The target is a NUDIX hydrolase from the DPANN group, with this sequence: MEDIMKANVRVSGIVFKEEKVALVKHENKYNGVYYLLPGGGLERDETIEECAIREVKEEIGLDVKIKSLAYYEDVVSDDDHTLHLIFRCKIIGGKVENLDPDKKVKDIIFMDEEEFRKVKFFPEKLKKTLFSEKDNDFPLSLGKTPFP

We start from this minibinder: MTENERYLKAGIKLYRLLFGEKSLKADEVAVDGNEIIFSRKLTEKELALAFKIFVFYVVNKDSPELQKLLQ

Co-folded model of the target and the binder:
Amino acid sequence: MEDIMKANVRVSGIVFKEEKVALVKHENKYNGVYYLLPGGGLERDETIEECAIREVKEEIGLDVKIKSLAYYEDVVSDDDHTLHLIFRCKIIGGKVENLDPDKKVKDIIFMDEEEFRKVKFFPEKLKKTLFSEKDNDFPLSLGKTPFP
Amino acid sequence: MTENERYLKAGIKLYRLLFGEKSLKADEVAVDGNEIIFSRKLTEKELALAFKIFVFYVVNKDSPELQKLLQ
Repeated sequence: MEDIMKANVRVSGIVFKEEKVALVKHENKYNGVYYLLPGGGLERDETIEECAIREVKEEIGLDVKIKSLAYYEDVVSDDDHTLHLIFRCKIIGGKVENLDPDKKVKDIIFMDEEEFRKVKFFPEKLKKTLFSEKDNDFPLSLGKTPFP
Repeated sequence: MTENERYLKAGIKLYRLLFGEKSLKADEVAVDGNEIIFSRKLTEKELALAFKIFVFYVVNKDSPELQKLLQ
């Protein structure tokens, strides 16, 4: 109990439709407008892969299956750690819409590579490689990153 | 014990067996909801290793070779 250490778990999906990546728009006073992959926190009683599928469905309305776990990172804010797992997904159905029950995600955007290059995106280290679609034999660690 | 906790504990045991890692122990980890809880403070290297081990298990949990080793 004393001297324990905690890390939260979050999961996101890389979803391409017609060579455009699905993103969700965010804004805060420090970064202005920025974009994230659809995703969210792990819930009790679901697996990591189920979380990815659920979050993509809730935030962008699409049904996906998991292709691979592609990246992971340690997102740090003030001494808090979040293990962020990033899956490559394949669309298998559904219709683009926001199904988030809390209405937290407001804007769904699909960007091609040229549009994507011009926006602020987190994790920043993934920005240059996201459209390369290279699969590594093992998921690539993005190391420690700041919370946006 | 949640399924995600079982994954992490199994991953630590397997990683120790395959790679000789000795700093992390399965009885030092738990998962409660969306949190991974370590029963002690980890160094940066230990935390990075713990995350890598969790990722290793997730990637390999359906591998026939890994399933034989876990049985």

Every structure here is generated by a model, and every effect on binding is predicted from those structures, not measured.

We first set a variant carrying N34→D, K52→R and F56→N against the starting design, our reference, and its predicted binding is far inferior. In the reference, the binder's loop residue N34 makes a backbone hydrogen bond with target V9 and rests against target L42, while K52 and F56, on the binder's second helix, both lie against target F138. The variant cannot be placed on the target with confidence. Losing the aromatic ring at 56 is a plausible cause, but the three mutations come together, so we cannot single one out.

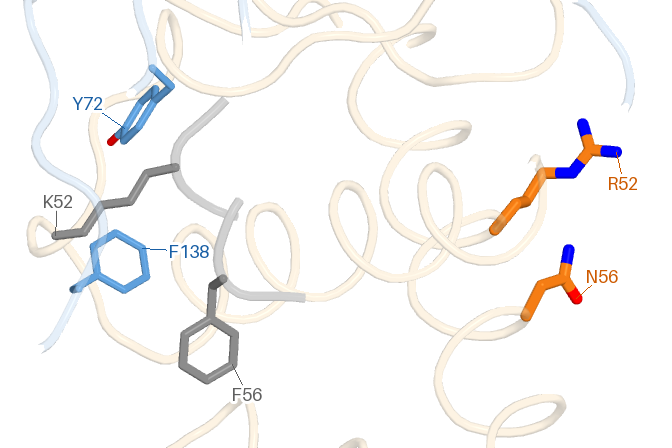
K52→R and F56→N are laid onto the reference pose, with old side chains in gray, new ones in orange, and target Y72 and F138 in blue. Each close-up shows one of several predicted models, with close polar atoms joined by dashes; the description keeps to bonds found in a majority of the models.

Next we assess K52→L alone, and this variant is predicted to bind much less strongly than the reference. The lysine lies against target F138, and with leucine there the model finds no reliable arrangement of the complex. Leucine might seem a natural partner for an aromatic ring, but it is shorter, branched and uncharged, so the position may need lysine's reach or its positive tip.

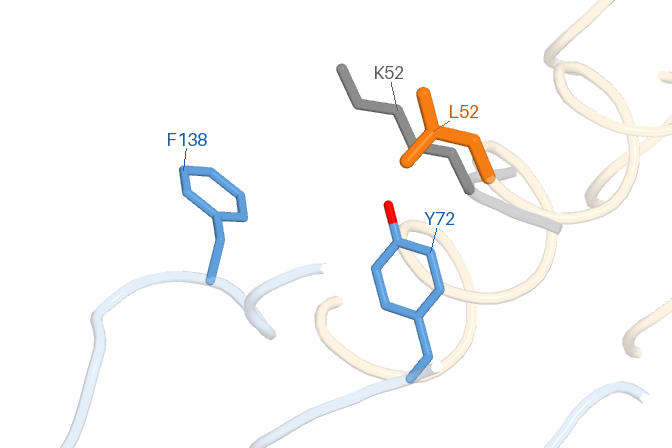
K52→L is shown beside target Y72 and F138.

Where does L47→D stand? Its predicted affinity is greatly diminished. L47, on the second helix, sits against target H81, and the aspartate variant has no well-defined binding mode. Burying a carboxylate means stripping away its water, a cost that a site suited to leucine probably cannot repay.

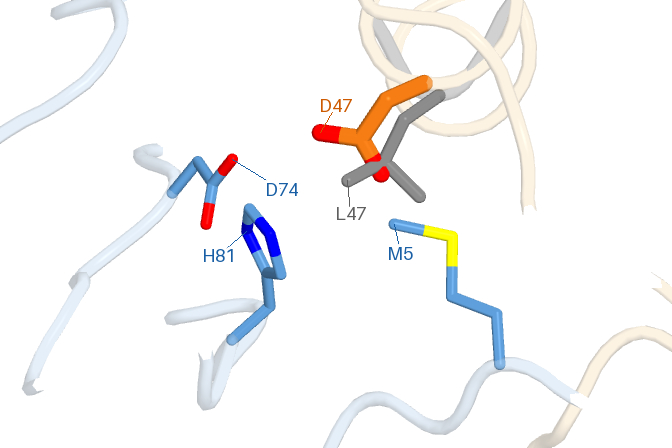
L47→D is laid onto the reference pose among target M5, D74 and H81.

R40→E appears strongly detrimental to predicted binding. This binder loop arginine only grazes target D3, I4 and M5, yet with glutamate the binder's placement becomes uncertain. Charge acts beyond direct contact, so a reasonable inference is that attraction to the acidic target D3 turns into repulsion.

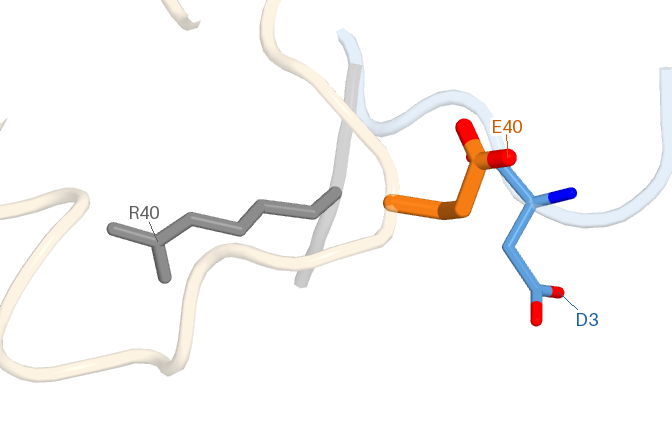
R40→E is shown near target D3.

We compute F38→E against the reference, and the outcome is sharply negative for binding. F38, on the binder's second strand, pairs its backbone with that of target M5 and also nestles against that methionine. The variant yields no trustworthy complex. Glutamate could in principle make the same backbone bond, which points to the side chain: a charge replaces a ring beside a hydrophobic partner.

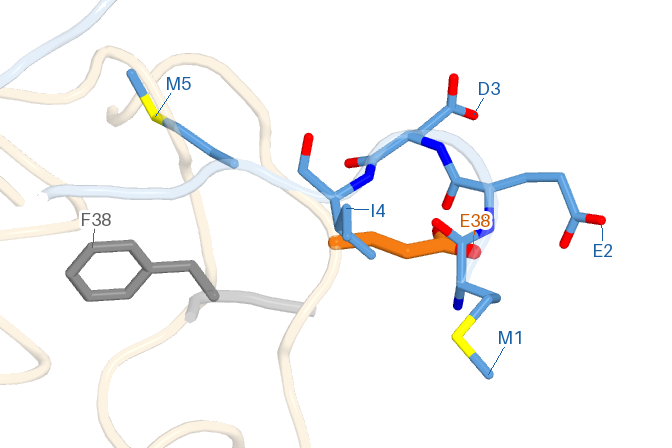
F38→E is laid onto the reference pose along target residues M1 through M5.

When the E35→M variant is set against the reference, its predicted binding is about the same. E35, also on the second strand, forms a salt bridge with target K6, and methionine lies against that lysine instead. Nonpolar contact may make up for the lost charge pair, or the bridge may contribute little. We keep E35.

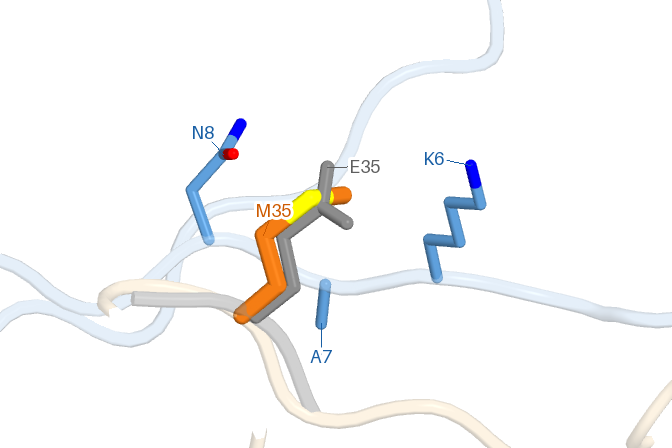
E35→M is shown with target K6, A7 and N8.

Now we assess N4→Q, L8→F and A26→P together, and this variant is predicted to bind more strongly than the reference. N4, on the binder's first helix, hydrogen-bonds to the backbone of target E46, whereas Q4 has no persistent partner in this model. Neither position 8, on the same helix, nor loop position 26 holds a target contact before or after, and binder V55 loses its contact with target L69. The contacts do not explain the gain. All three mutations go forward in the new reference.

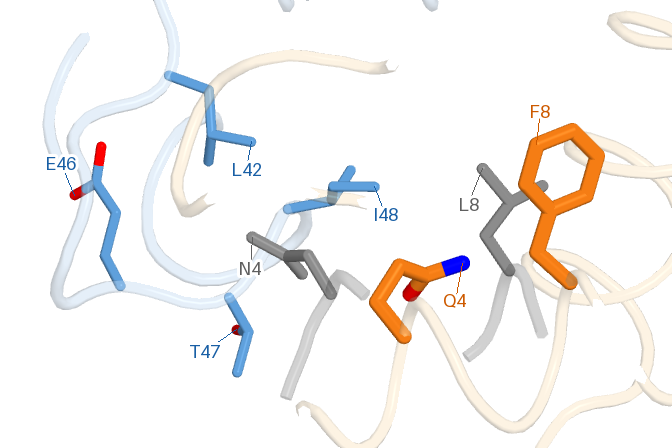
N4→Q and L8→F are shown with target L42, E46, T47 and I48.

As for K52→R on its own, predicted affinity is retained. Arginine leans on target F138 just as lysine does. Considered alongside the leucine result, this suggests that a long, positively charged side chain suits the position. It also makes K52→R a less likely culprit in our first variant, though the background differs. The reference keeps K52.

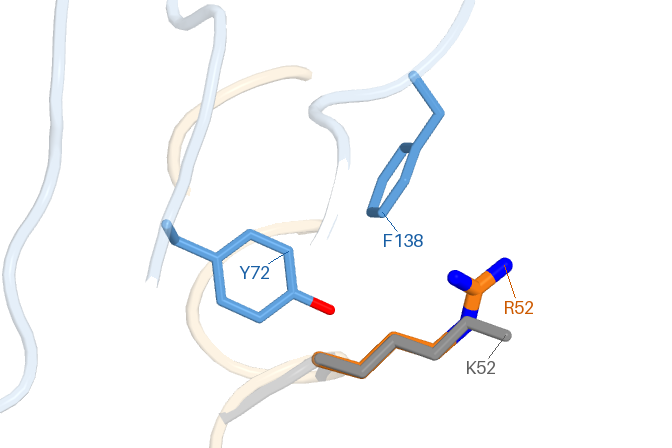
K52→R is shown beside target Y72 and F138.

K45→E appears inconsequential for predicted binding. Position 45 is on the binder's second helix, but neither lysine nor glutamate keeps in touch with the target, which is presumably why a charge reversal is tolerated here. The reference is unchanged.

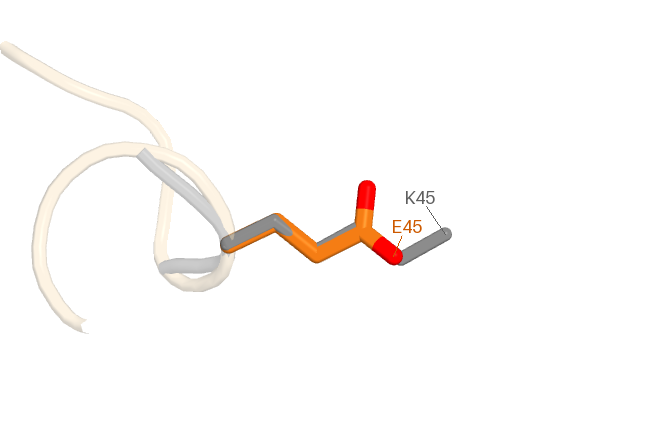
K45→E is shown, with no target residue close enough to draw.

Computing E35→K, E44→M and V55→A together gives a strongly negative outcome for binding. In the reference, binder E35 and E44 form salt bridges with target K6 and K144 respectively, and binder V55 fits against target Y72, F138 and P139. The model cannot settle on a complex for the variant. Putting lysine opposite lysine, removing the charge at 44 and shrinking a hydrophobic side chain could each contribute, and we cannot separate them.

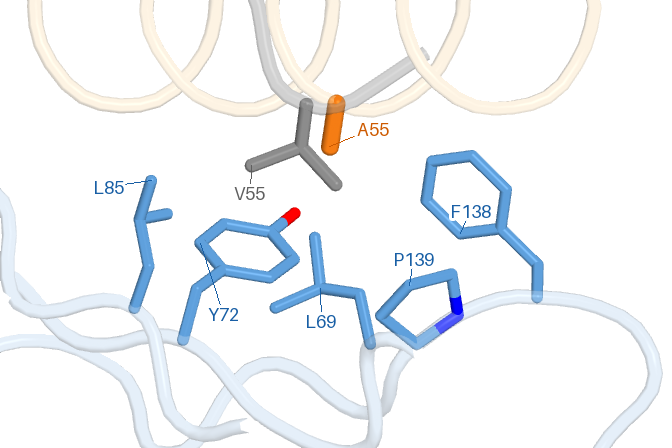
V55→A is laid onto the reference pose among target L69, Y72, L85, F138 and P139.

Set against the reference, the I37→W variant is indistinguishable in predicted binding. I37, on the second strand, only brushes target I4, M5 and K6. Tryptophan makes fuller contact with I4 and K6, and binder E35 also settles against that lysine. The extra contact brings no evident benefit, so I37 stays.

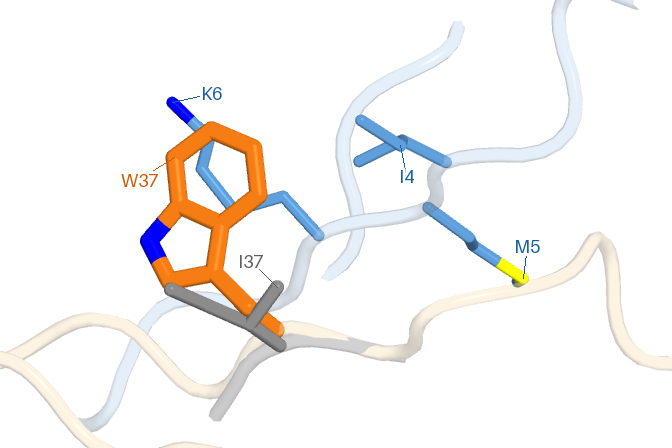
I37→W is shown with target I4, M5 and K6.

We assess R40→T, and the variant is expected to bind less strongly than the reference. Arginine makes only glancing contact with target D3 and M5, while threonine gains a backbone-to-backbone hydrogen bond with D3. That bond apparently does not compensate for the arginine. Both results at 40 fit an electrostatic reading, in which removing the positive charge hurts and reversing it hurts more.

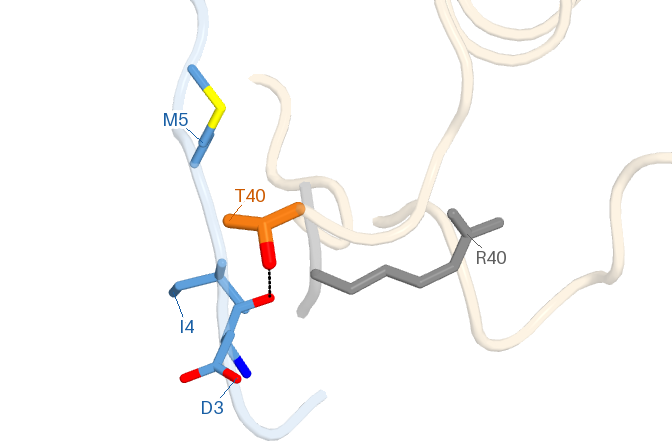
R40→T is shown with target D3, I4 and M5.

With P26→A, predicted affinity improves over the reference. This restores the starting residue in a binder loop, where neither side chain has a lasting target contact. Elsewhere, binder V55 gains contact with target L83, while binder K52, V58 and V59 lose theirs with target F138, L69 and P139 respectively. These shifts offer no clear explanation, though proline may strain the loop. The earlier three-mutation gain therefore probably comes from N4→Q, L8→F or both. This variant becomes the reference.

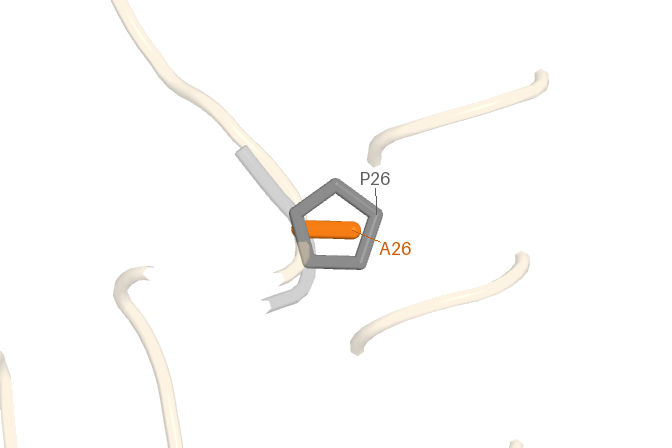
P26→A is shown, with no target residue near enough to include.

I36→M appears detrimental to modelled binding. I36, on the second strand, pairs its backbone with target A7 and presses its side chain against target V9. Methionine keeps the backbone bond but contacts target A7 and L83 instead of V9. Among other shifts, binder E35 loses its salt bridge with target K6, and binder F51 picks up target T82. Isoleucine's branched shape favors strands and may hold this pairing better than flexible methionine.

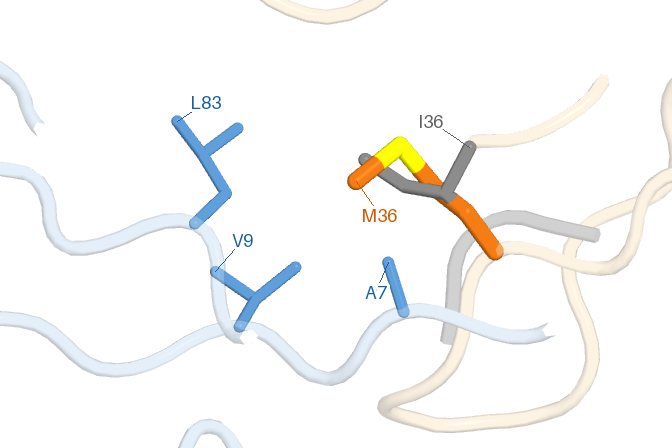
I36→M is shown among target A7, V9 and L83.

We compute L47→P against the reference, and the result is heavily negative for binding. Here the leucine touches both M5 and H81 of the target, and the proline variant has no dependable placement. Proline lacks leucine's reach and the backbone hydrogen that a helix uses, so it may disturb both contact and fold. As with aspartate, the result suggests a need for a sizeable hydrophobic residue.

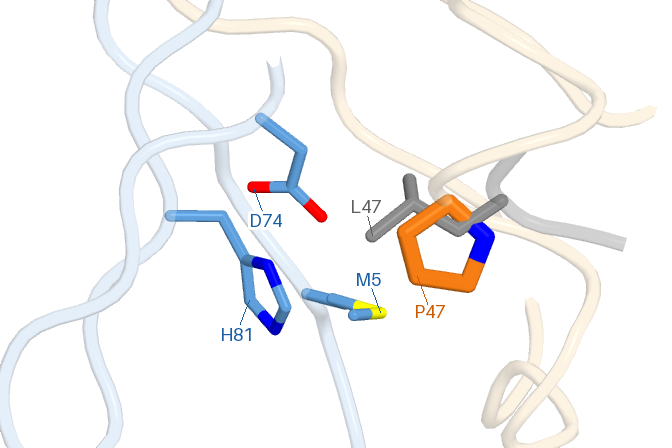
L47→P is laid onto the reference pose near target M5, D74 and H81.

A variant combining D32→K, I37→W and F38→I is set against the reference, and its predicted binding is far inferior. D32, on the binder's first strand, holds target R44 through a salt bridge and a backbone hydrogen bond. Binder I37 rests on target K6, and binder F38 pairs with and covers target M5. How the variant would sit is unresolved. Since I37→W alone is tolerated in an earlier reference, suspicion falls on the new positive charge facing R44, the lost ring at 38, or both.

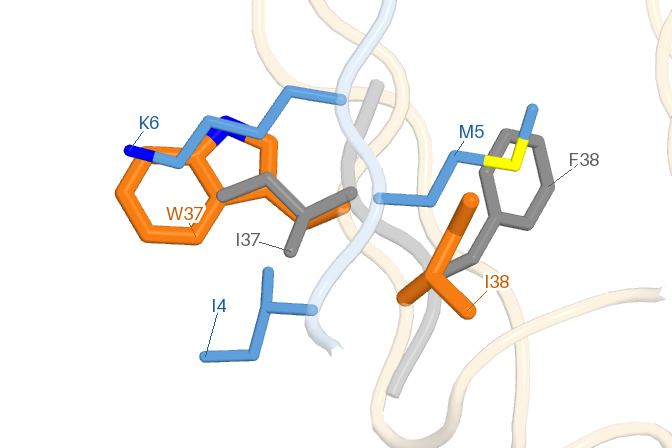
F38→I and I37→W are laid onto the reference pose beside target I4, M5 and K6.

And the status of V55→L? Predicted affinity falls far below the reference. This valine on the second helix contacts target Y72, L83 and P139. Leucine keeps Y72 and P139 and trades L83 for L69, L85 and F138. Some contacts appear elsewhere, including backbone bonds to target V9 and D3, but binder F56 loses target F138 and binder V59 loses target L69. The larger side chain may crowd its neighbors out of a snug site, so touching more residues need not mean fitting better.

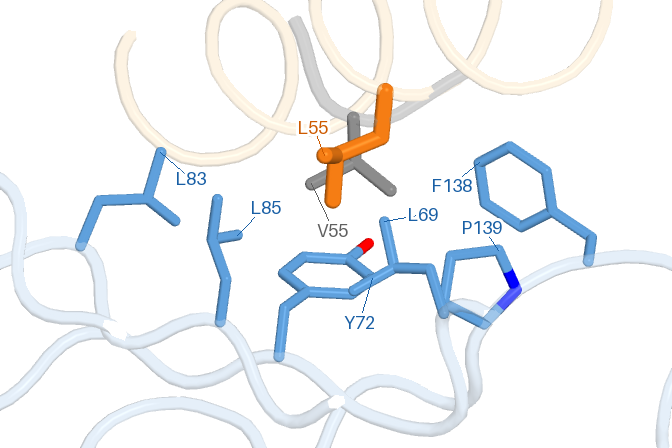
V55→L is shown among target L69, Y72, L83, L85, F138 and P139.

Y57→A appears beneficial to predicted binding. Neither residue at this second-helix position has a sustained target contact, so the effect is probably indirect. Binder Q4 now reaches target I48, and binder N34 gains backbone hydrogen bonds with target V9 and L42 while giving up contact with target E43 and R44. Binder V55 also lets go of target L83. Removing the bulky ring may allow the binder to seat itself better. We carry Y57→A forward.

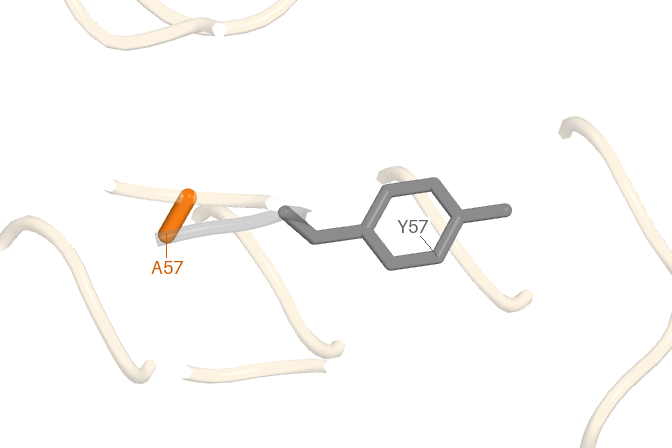
Y57→A is shown, with no target residue close enough to appear.

That variant is the best overall. It differs from the start by N4→Q, L8→F and Y57→A, is predicted to bind far better, and has a confidently modelled interface. Here is its sequence: MTEQERYFKAGIKLYRLLFGEKSLKADEVAVDGNEIIFSRKLTEKELALAFKIFVFAVVNKDSPELQKLLQ

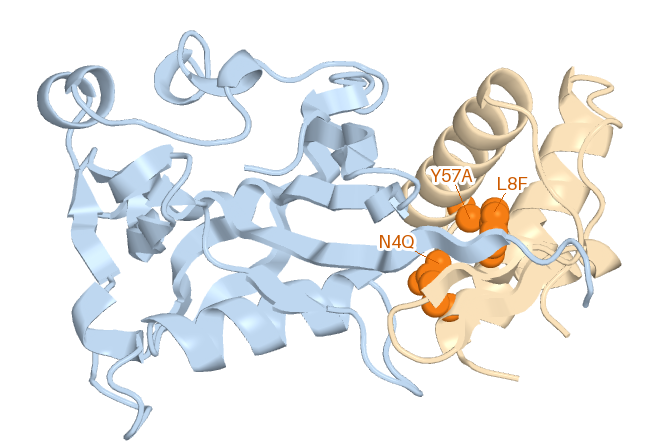
The whole final complex is shown with the target in pale blue, the binder in pale orange, and the side chains that differ from the start as orange spheres.

So what does this target want from a binder? The predictions favor a strand and flanking loops that pair with its backbone, through binder N34, I36, F38 and K41 opposite target V9, A7, M5 and D3. Along that stretch they prefer branched isoleucine at 36 and a large hydrophobic ring at 38.

They also favor a largely hydrophobic helix face. Binder L47 meets target M5 and H81, binder F51 and F54 gather around target L83, and binder V58 and V59 cover target L69. Target F138 is met by binder F56, a compact valine at 55, and a long, positive side chain at 52. Around these, the best model keeps binder D32, E44 and K61 paired with target R44, K144 and E49, although those pairs are not tested singly. Arginine is preferred at binder position 40, near target D3, while positions 35, 37 and 45 each tolerate a substitution.

The predictions argue against acidic residues at 38, 40 or 47, threonine at 40, proline at 26 or 47, methionine at 36, and leucine at 52 or 55. They favor preserving the central contacts and adjusting the binder around them, here with Q4 and F8 taken together and a small alanine at 57.